# Nanobody edits against a barrier-to-autointegration factor-like protein

The target was the barrier-to-autointegration factor-like protein of *Cololabis saira*.

Target sequence: MADDTKKHRAFVAELMWSKPVTALPGIGEKKLGKNLRTQGFTRASAVLGHFVQMGRDPEKFKKWLKDDIRAKIHQADLCTRALVEWCDAFL

Starting nanobody, numbered sequentially along the chain: QVQLQESGGGLVQPGGSLRLSCAASGTIVSENVMGWYRQAPGKERELVASILSVGLELYAESVEGRFTISRDNVKNTLYLQMNSLKPEDTAMYYCRDHGSNSWGQGTQVTVSS

Backbone model:
């Protein structure tokens, strides 16, 4: 129901919030996972929050991954696609 | 036109297993967010499991560790393997294609002693 939309979003967000950053596609433990943790992003929820803070703008987020986290183009694309798809499906 | 057809439901004893299938046409299972939902009588429809096009699997807390979502891209089919079934898993199970917001007709799962 429309009145329960906020409650539904909170429940679906919990499906994502408990996962480590390495659960995000394109984010491996050795390099990008470590870089994200060094920048204060330890859980997938923090990365999702940052994506939302950037206005859910895929191009801004991909640029941040490439420039600040040092992701390669394909890694940034995979991670960004997952966040976009999750937000479109569940928010 | 997207069509989704669920199968594999039935009556099973507690602790048993079932495998649900969702045959899809008019959409490509591997290119869309796909999900399994369930609805018990008198309750709201709830998400059980979902798989993103990039392969990320998501599960409701109540089924994590017992259920596994998967897909077969050759058969264009979504699956739900349900193990260690409990009476509270009794519900109509629906396949959903989030890309087109299409639903199947559902398949009944009944878990009783």
């Amino acid at each position: 129901m429309a009145d329960d939309t906020k409650k539904h979003r909170a429940f679906v967000a919990e499906l994502m919030w408990s996962k480590p950053v390495t659960a995000l596609p394109g984010i491996g433990e050795k390099k990008l996972g470590k870089n994200l943790r060094t920048q204060g992003f330890t859980r997938a929820s923090a990365v999702l929050g940052h994506f939302v803070q950037m206005g859910r703008d895929p191009e801004k987020f991909k640029k941040w991954l490439k420039d600040d986290i040092r992701a390669k183009i394909h890694q940034a694309d995979l991670c960004t696609r997952a966040l976009v798809e999750w937000c479109d499906a569940f928010l | 036109q997207v069509q989704l057809q669920e199968s594999g439901g039935g009556l099973v004893q507690p602790g048993g297993s079932l495998r649900l299938s969702c045959a899809a046409s008019g959409t490509i299972v591997s290119e869309n967010v796909m999900g399994w939902y369930r609805q018990a009588p008198g309750k709201e429809r709830e998400l059980v499991a979902s798989i993103l096009s990039v392969g990320l699997e998501l599960y409701a807390e109540s089924v994590e560790g017992r259920f596994t979502i998967s897909r077969d891209n050759v058969k264009n089919t979504l699956y739900l393997q349900m193990n260690s079934l409990k009476p509270e898993d009794t519900a109509m199970y629906y396949c959903r294609d989030h890309g087109s917001n299409s639903w199947g007709q559902g398949t009944q799962v009944t878990v009783s002693s």

All structures and binding effects described here were computed; none were measured.

## The CDRs against the target's helices

Relative to the starting design, the first reference, V33R with S50V and L56F weakened the predicted association. V33 in CDR1 had rested on target A89, while in CDR2, S50 had grazed target F90 and L56 target M16 and A23. The mutant had no reliable pose. A long, charged arginine may have suited the small, nonpolar A89 poorly, but the edits could not be separated.

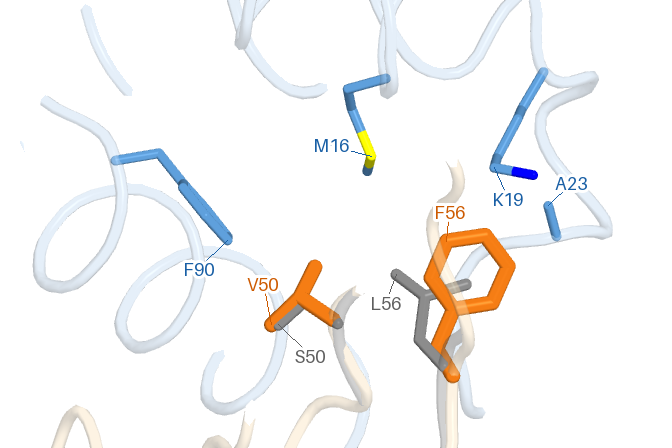
L56F and S50V, overlaid on the earlier pose near target M16, K19, A23 and F90, with old side chains gray, new ones orange and target residues blue. Only one of the repeated predictions is pictured each time, with dashes for its possible hydrogen bonds; the text counts only contacts that most of the models share.

V54Y with H98W came out as affinity-reducing in the prediction. V54 in CDR2 had sat against target P25, R81 and A82, and H98 in CDR3 against target A89 and F90. Either larger ring could have crowded its site, though the mutant's placement was too uncertain to tell.

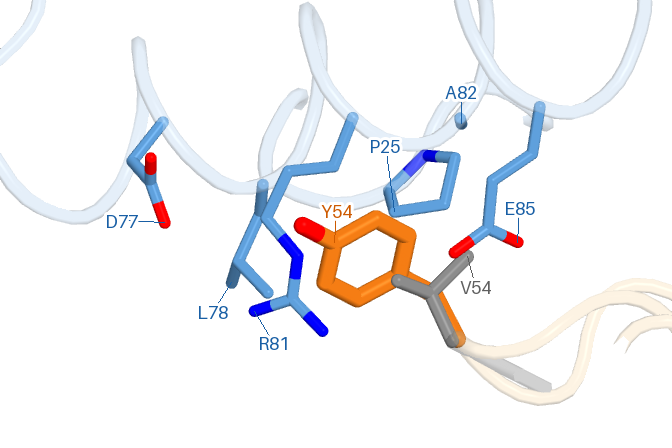
V54Y, overlaid on the earlier pose near target P25, R81, A82 and E85.

The modelled grip of the L52V mutant loosened. L52 in CDR2 had lain across target A82, E85 and W86, and shortening it left no convincing pose. In this background, valine perhaps gave too little nonpolar contact to hold the loop in place.

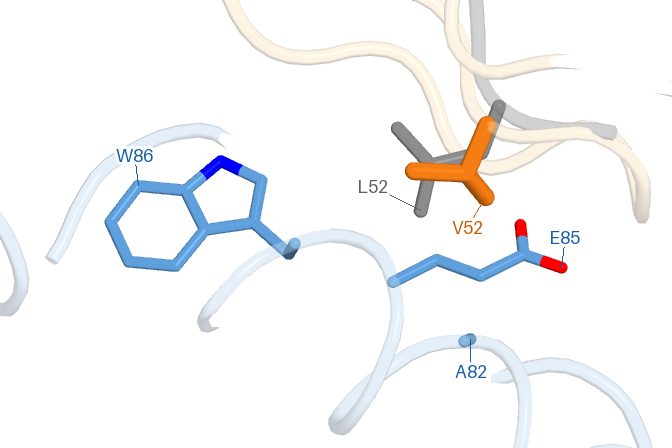
L52V beside target A82, E85 and W86.

V33L destabilized the computed complex. Valine's contact with target A89 had no dependable counterpart in the mutant. Leucine is just as nonpolar, so I suspect its extra length or different branching was the trouble.

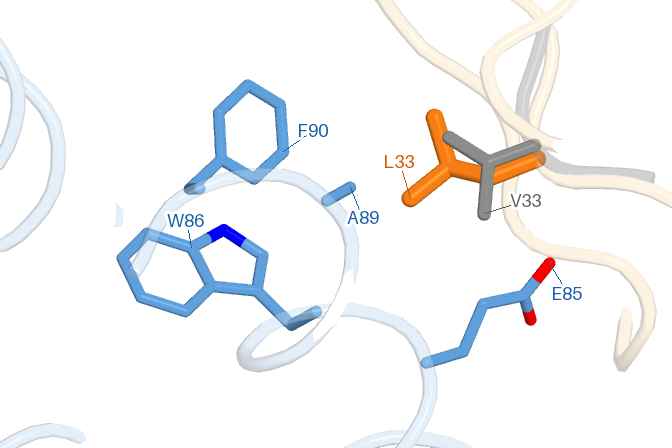
V33L beside target E85, W86, A89 and F90.

With L52M, L58M and Y59I applied, binding was expected to fall. L52 had covered target A82, E85 and W86; further along CDR2, L58 had met target K19 and F90, and Y59 had just brushed target L15. Flexible methionines may have defined the surface less well than leucines, but no trustworthy pose emerged. The starting design remained the reference.

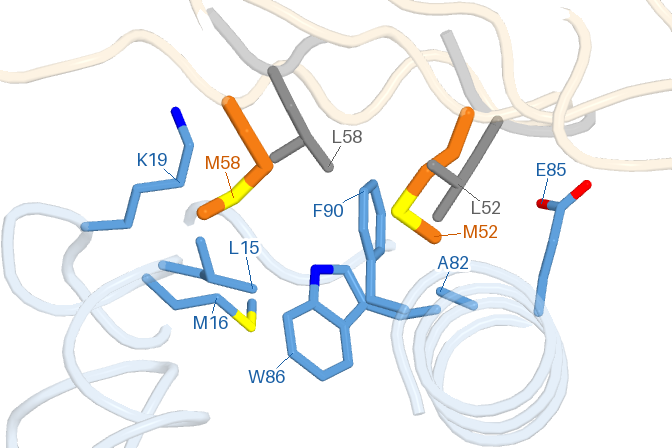
L58M and L52M beside target L15, K19, A82, W86 and F90.

I'd call L52V with S53A and L56W a predicted winner, and it became the reference. Where L56 had only skimmed the target, W56 nestled among target M16, L24, P25, A82, L83 and W86 and hydrogen-bonded to the backbone of target A23. Tryptophan suits such a site, offering a broad nonpolar ring with an NH donor. V52 kept leucine's partners, and A53 gave up serine's side-chain hydrogen bond to target E85 but kept the backbone one.

Elsewhere, binder V33 and S50 settled against target F90 and framework E46 against target F11, while binder V54 left target P25 and L58 left target F90. W56 was the likeliest source of the gain, though no mutant isolated it. Since L52V alone had hurt, its effect probably depended on its neighbours or was outweighed by them.

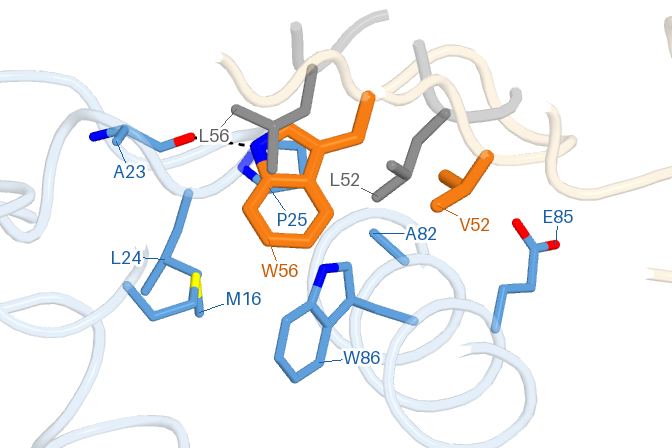
L56W and L52V beside target M16, A23, L24, P25, A82 and W86.

## CDR2 between the target's helices and loops

Against this new reference, V33K with S50L and V54I greatly weakened the predicted association. V33 had touched target E85, A89 and F90, and S50 target F90. V54 had fitted against target L78, R81, A82 and E85, with a backbone hydrogen bond to E85. All the replacements were larger and may have overfilled a close fit; the mutant could not be placed with confidence.

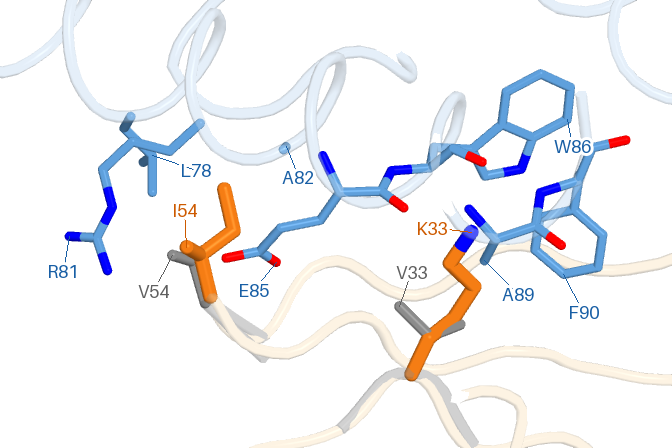
V54I and V33K, overlaid on the earlier pose near target L78, R81, E85, A89 and F90.

The prediction marked W56Q with L58M and Y59K as strongly affinity-reducing, and gave no credible pose. Glutamine can donate a hydrogen bond but could hardly replace tryptophan's broad contact around target L24, P25 and W86. The other edits also mattered potentially, since L58 had packed against target L15, M16, K19 and W86, and Y59's backbone had hydrogen-bonded to target K19.

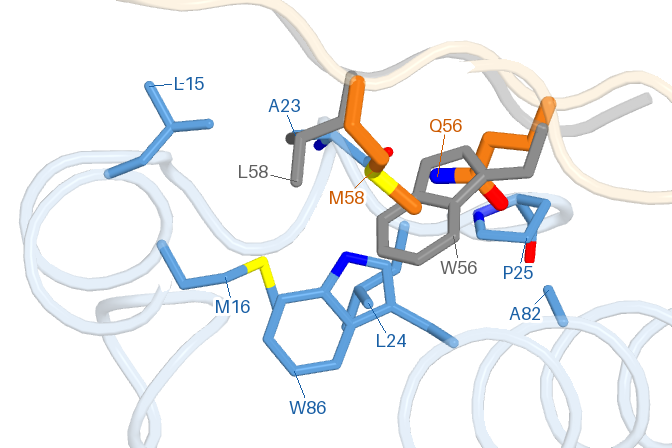
W56Q and L58M, overlaid on the earlier pose near target M16, A23, L24, P25 and W86.

The computed grip loosened sharply for V54A with L58Y and Y59L, leaving the pose unresolved. Alanine would cover less of target L78 and A82 than valine had, and tyrosine might crowd leucine's place beside target W86. Y59's bond to target K19 had used its backbone, so leucine need not have broken it.

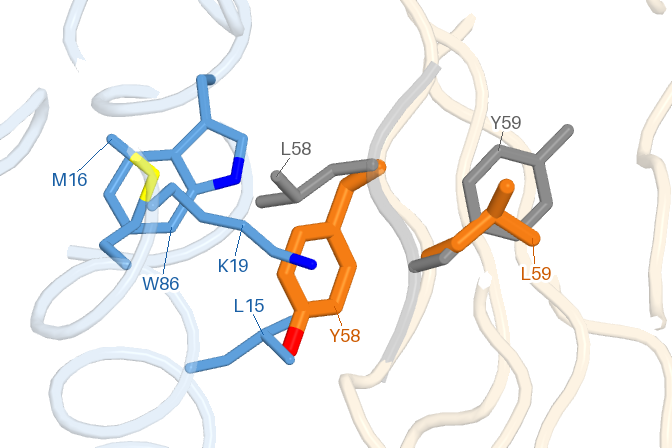
L58Y and Y59L, overlaid on the earlier pose near target L15, M16, K19 and W86.

A53D with Y59N severely destabilized the modelled complex. The old residues had made backbone hydrogen bonds to target E85 and K19, respectively, and neither bond could be confirmed in the mutant. Aspartate would put a negative charge beside E85, making repulsion a plausible cause.

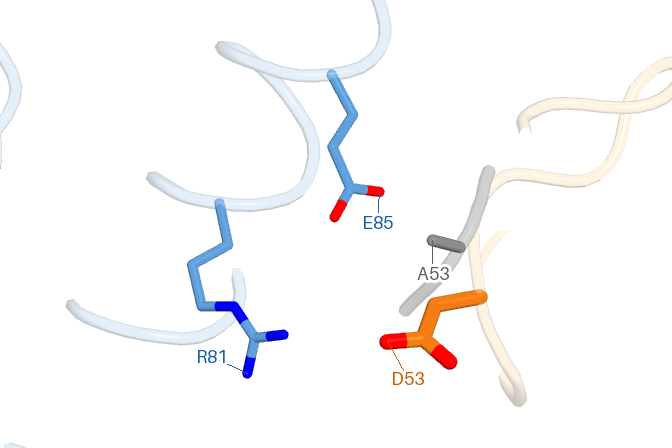
A53D, overlaid on the earlier pose near target R81 and E85.

With V52T, A53S and L58V in place, expected binding dropped steeply and no pose was secure. Threonine brought a hydroxyl to valine's contact with target A82, E85 and W86, serine restored another beside target E85, and V58 had less reach toward target L15 and M16. A more polar, less filled interface might account for the loss.

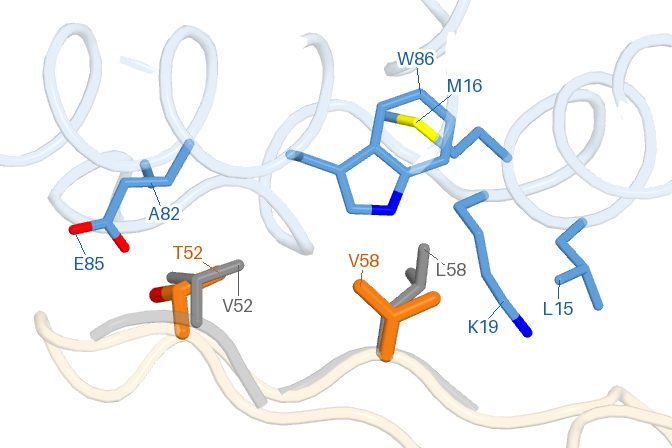
V52T and L58V beside target L15, M16, A82, E85 and W86.

I'd count S50F with Y59E a winner in the prediction, and it took over as the reference. F50 extended serine's contact with target F90 to target L15 and W86, while binder V52 and L58 lost touch with W86. The ring therefore seemed partly to replace existing packing. E59 kept the backbone hydrogen bond to target K19, and this mutant alone could not show which edit had helped.

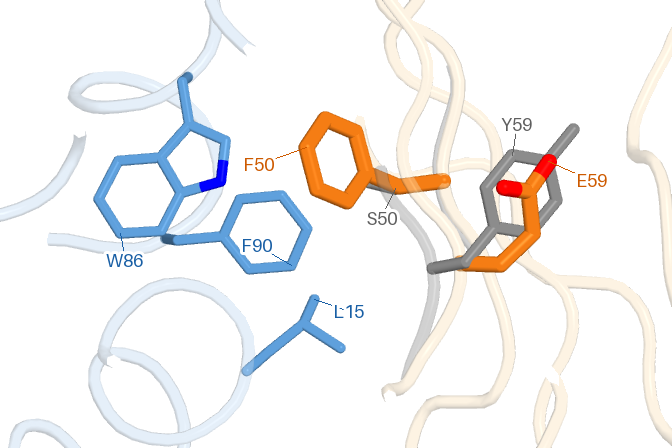
S50F and Y59E shown with target L15, W86 and F90.

## Around target W86 and F90

Compared with that reference, V54E with L58V weakened the predicted association substantially, and no firm pose remained. Glutamate could in principle pair with target R81, but it also put charge into valine's place beside target L78, A82 and the acidic E85. Shortening L58 may also have cost its contact with target K19.

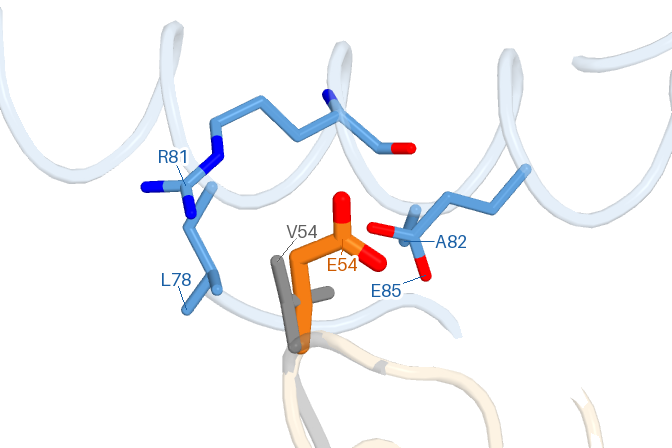
V54E, overlaid on the earlier pose near target L78, R81, A82 and E85.

V33F with F50K and L58R was computed to be heavily affinity-reducing. V33's site by target A89 and F90 received a bulky ring, F50's nonpolar site by target L15, W86 and F90 received a charge, and arginine replaced leucine beside the positive target K19. Any of these could explain why the pose became unreliable.

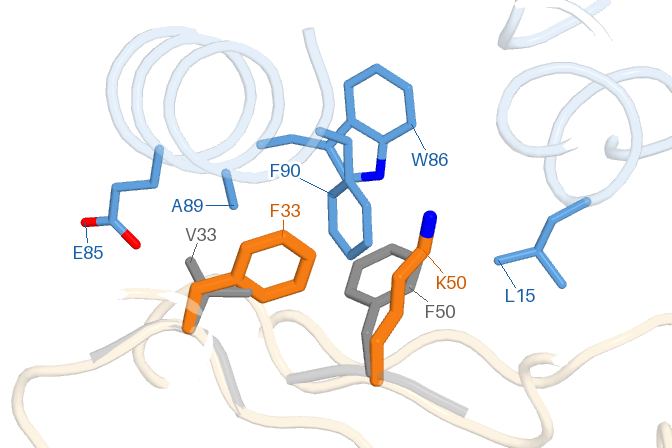
V33F and F50K, overlaid on the earlier pose near target L15, W86, A89 and F90.

The modelled grip tightened with F50S, which was carried forward as the reference. Serine gave up the ring's packing against target L15 and W86, but still touched target F90 and now hydrogen-bonded to W86. Binder V52 and L58 regained W86, and framework E61 reached target E14, although W56 lost target M16 and binder E64 lost a salt bridge to target K19. A small hydroxyl apparently served better here, leaving room for its neighbours.

This mutant differed only by Y59E from the earlier reference that introduced W56, so that edit earned credit of its own. Glutamate may have complemented the positive charge of target K19, but its unchanged backbone bond did not explain the gain.

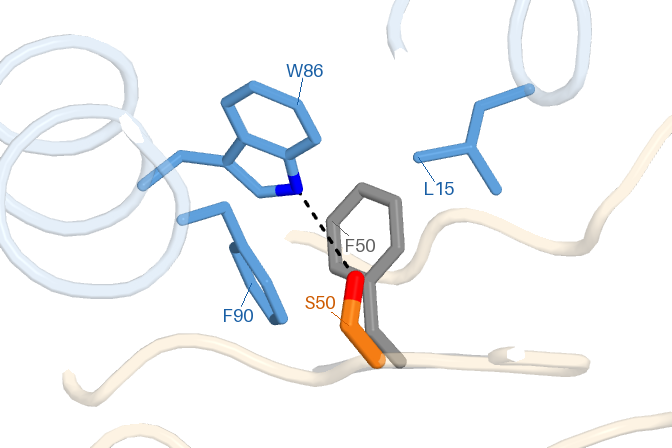
F50S beside target L15, W86 and F90.

A53S with E59M and H98K strongly destabilized the predicted complex. A53 and E59 had made backbone bonds to target E85 and K19, and H98 had leaned on target A89 and F90. Losing the acid near K19 or trading a ring for a flexible cation could have hurt, but the pose was too doubtful to decide.

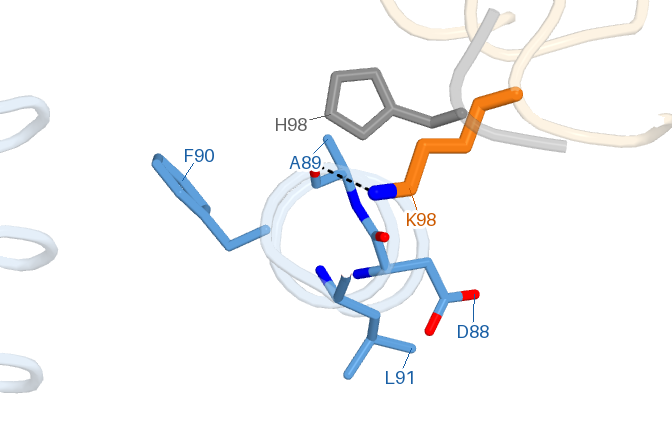
H98K beside target D88, A89, F90 and L91.

With A53K, E59Q and H98F applied, binding was predicted to be much reduced. K53 and Q59 kept the backbone bonds to target E85 and K19, K53 also packed against E85, and F98 retained histidine's contacts with target A89 and F90. Binder W56 regained target M16 and E64 its salt bridge, but S50 lost its hydrogen bond to target W86, and E61 drew away from target E14 and L15. Those losses may have contributed, though the contacts at the edited sites did not explain so large a drop.

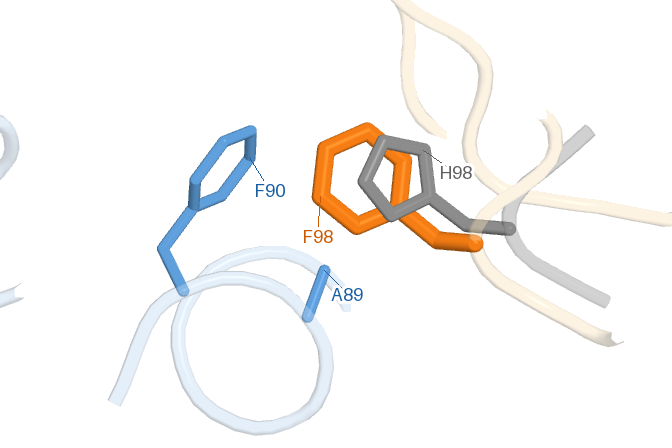
H98F beside target A89 and F90.

I'd call V54P a heavy loser for predicted binding, with no believable pose. Valine had packed against target L78, R81, A82 and E85 and made a backbone hydrogen bond to E85. Proline lacks an amide hydrogen and restricts the backbone, so it probably disrupted both that bond and the loop's shape.

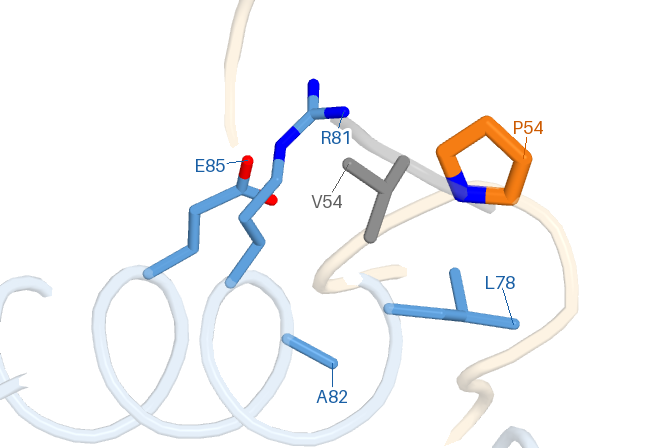
V54P, overlaid on the earlier pose near target L78, R81, A82 and E85.

## What the target wants from a binder

The best design overall was the reference obtained with F50S, which differed from the start by L52V, S53A, L56W and Y59E. Its predicted binding was far better, and its interface was modelled with confidence.

Final sequence: QVQLQESGGGLVQPGGSLRLSCAASGTIVSENVMGWYRQAPGKERELVASIVAVGWELEAESVEGRFTISRDNVKNTLYLQMNSLKPEDTAMYYCRDHGSNSWGQGTQVTVSS

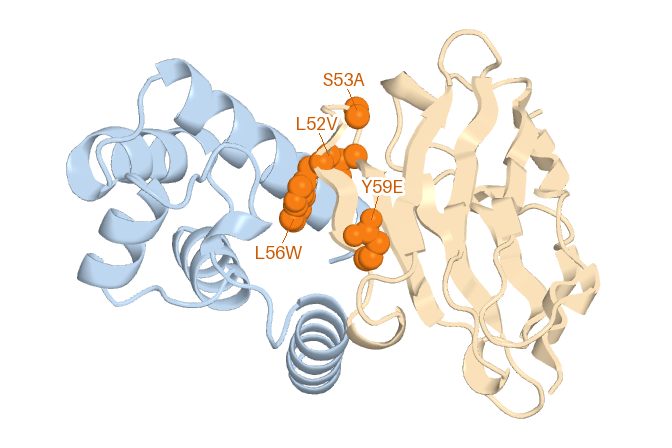
The final complex, with the target pale blue, the binder pale orange and side chains that differ from the start as orange spheres.

The predictions favored an interface carried mainly by CDR2. Tryptophan at binder position 56 filled the site among target L24, P25, A82, L83 and W86 and bonded to the target A23 backbone. Compact V52, A53 and V54 lay along the target helix, the latter two making backbone bonds to target E85, although V52 succeeded only alongside A53 and W56. Serine was preferred over phenylalanine at 50, and glutamate over tyrosine at 59.

Around that core, the favored design kept V33 and H98 on target A89 and F90, L58 on target K19 and W86, and framework L47 on target L15 and F90. Framework E61 hydrogen-bonded to the target loop at W17 and S18.

The clearest things to avoid, by these predictions, were proline at 54 and leucine at 33. Charge at 33, 50, 53, 54 or 58, bulk at 54, and replacement of W56 or H98 also accompanied losses, but only in combined edits, so those cautions are less certain.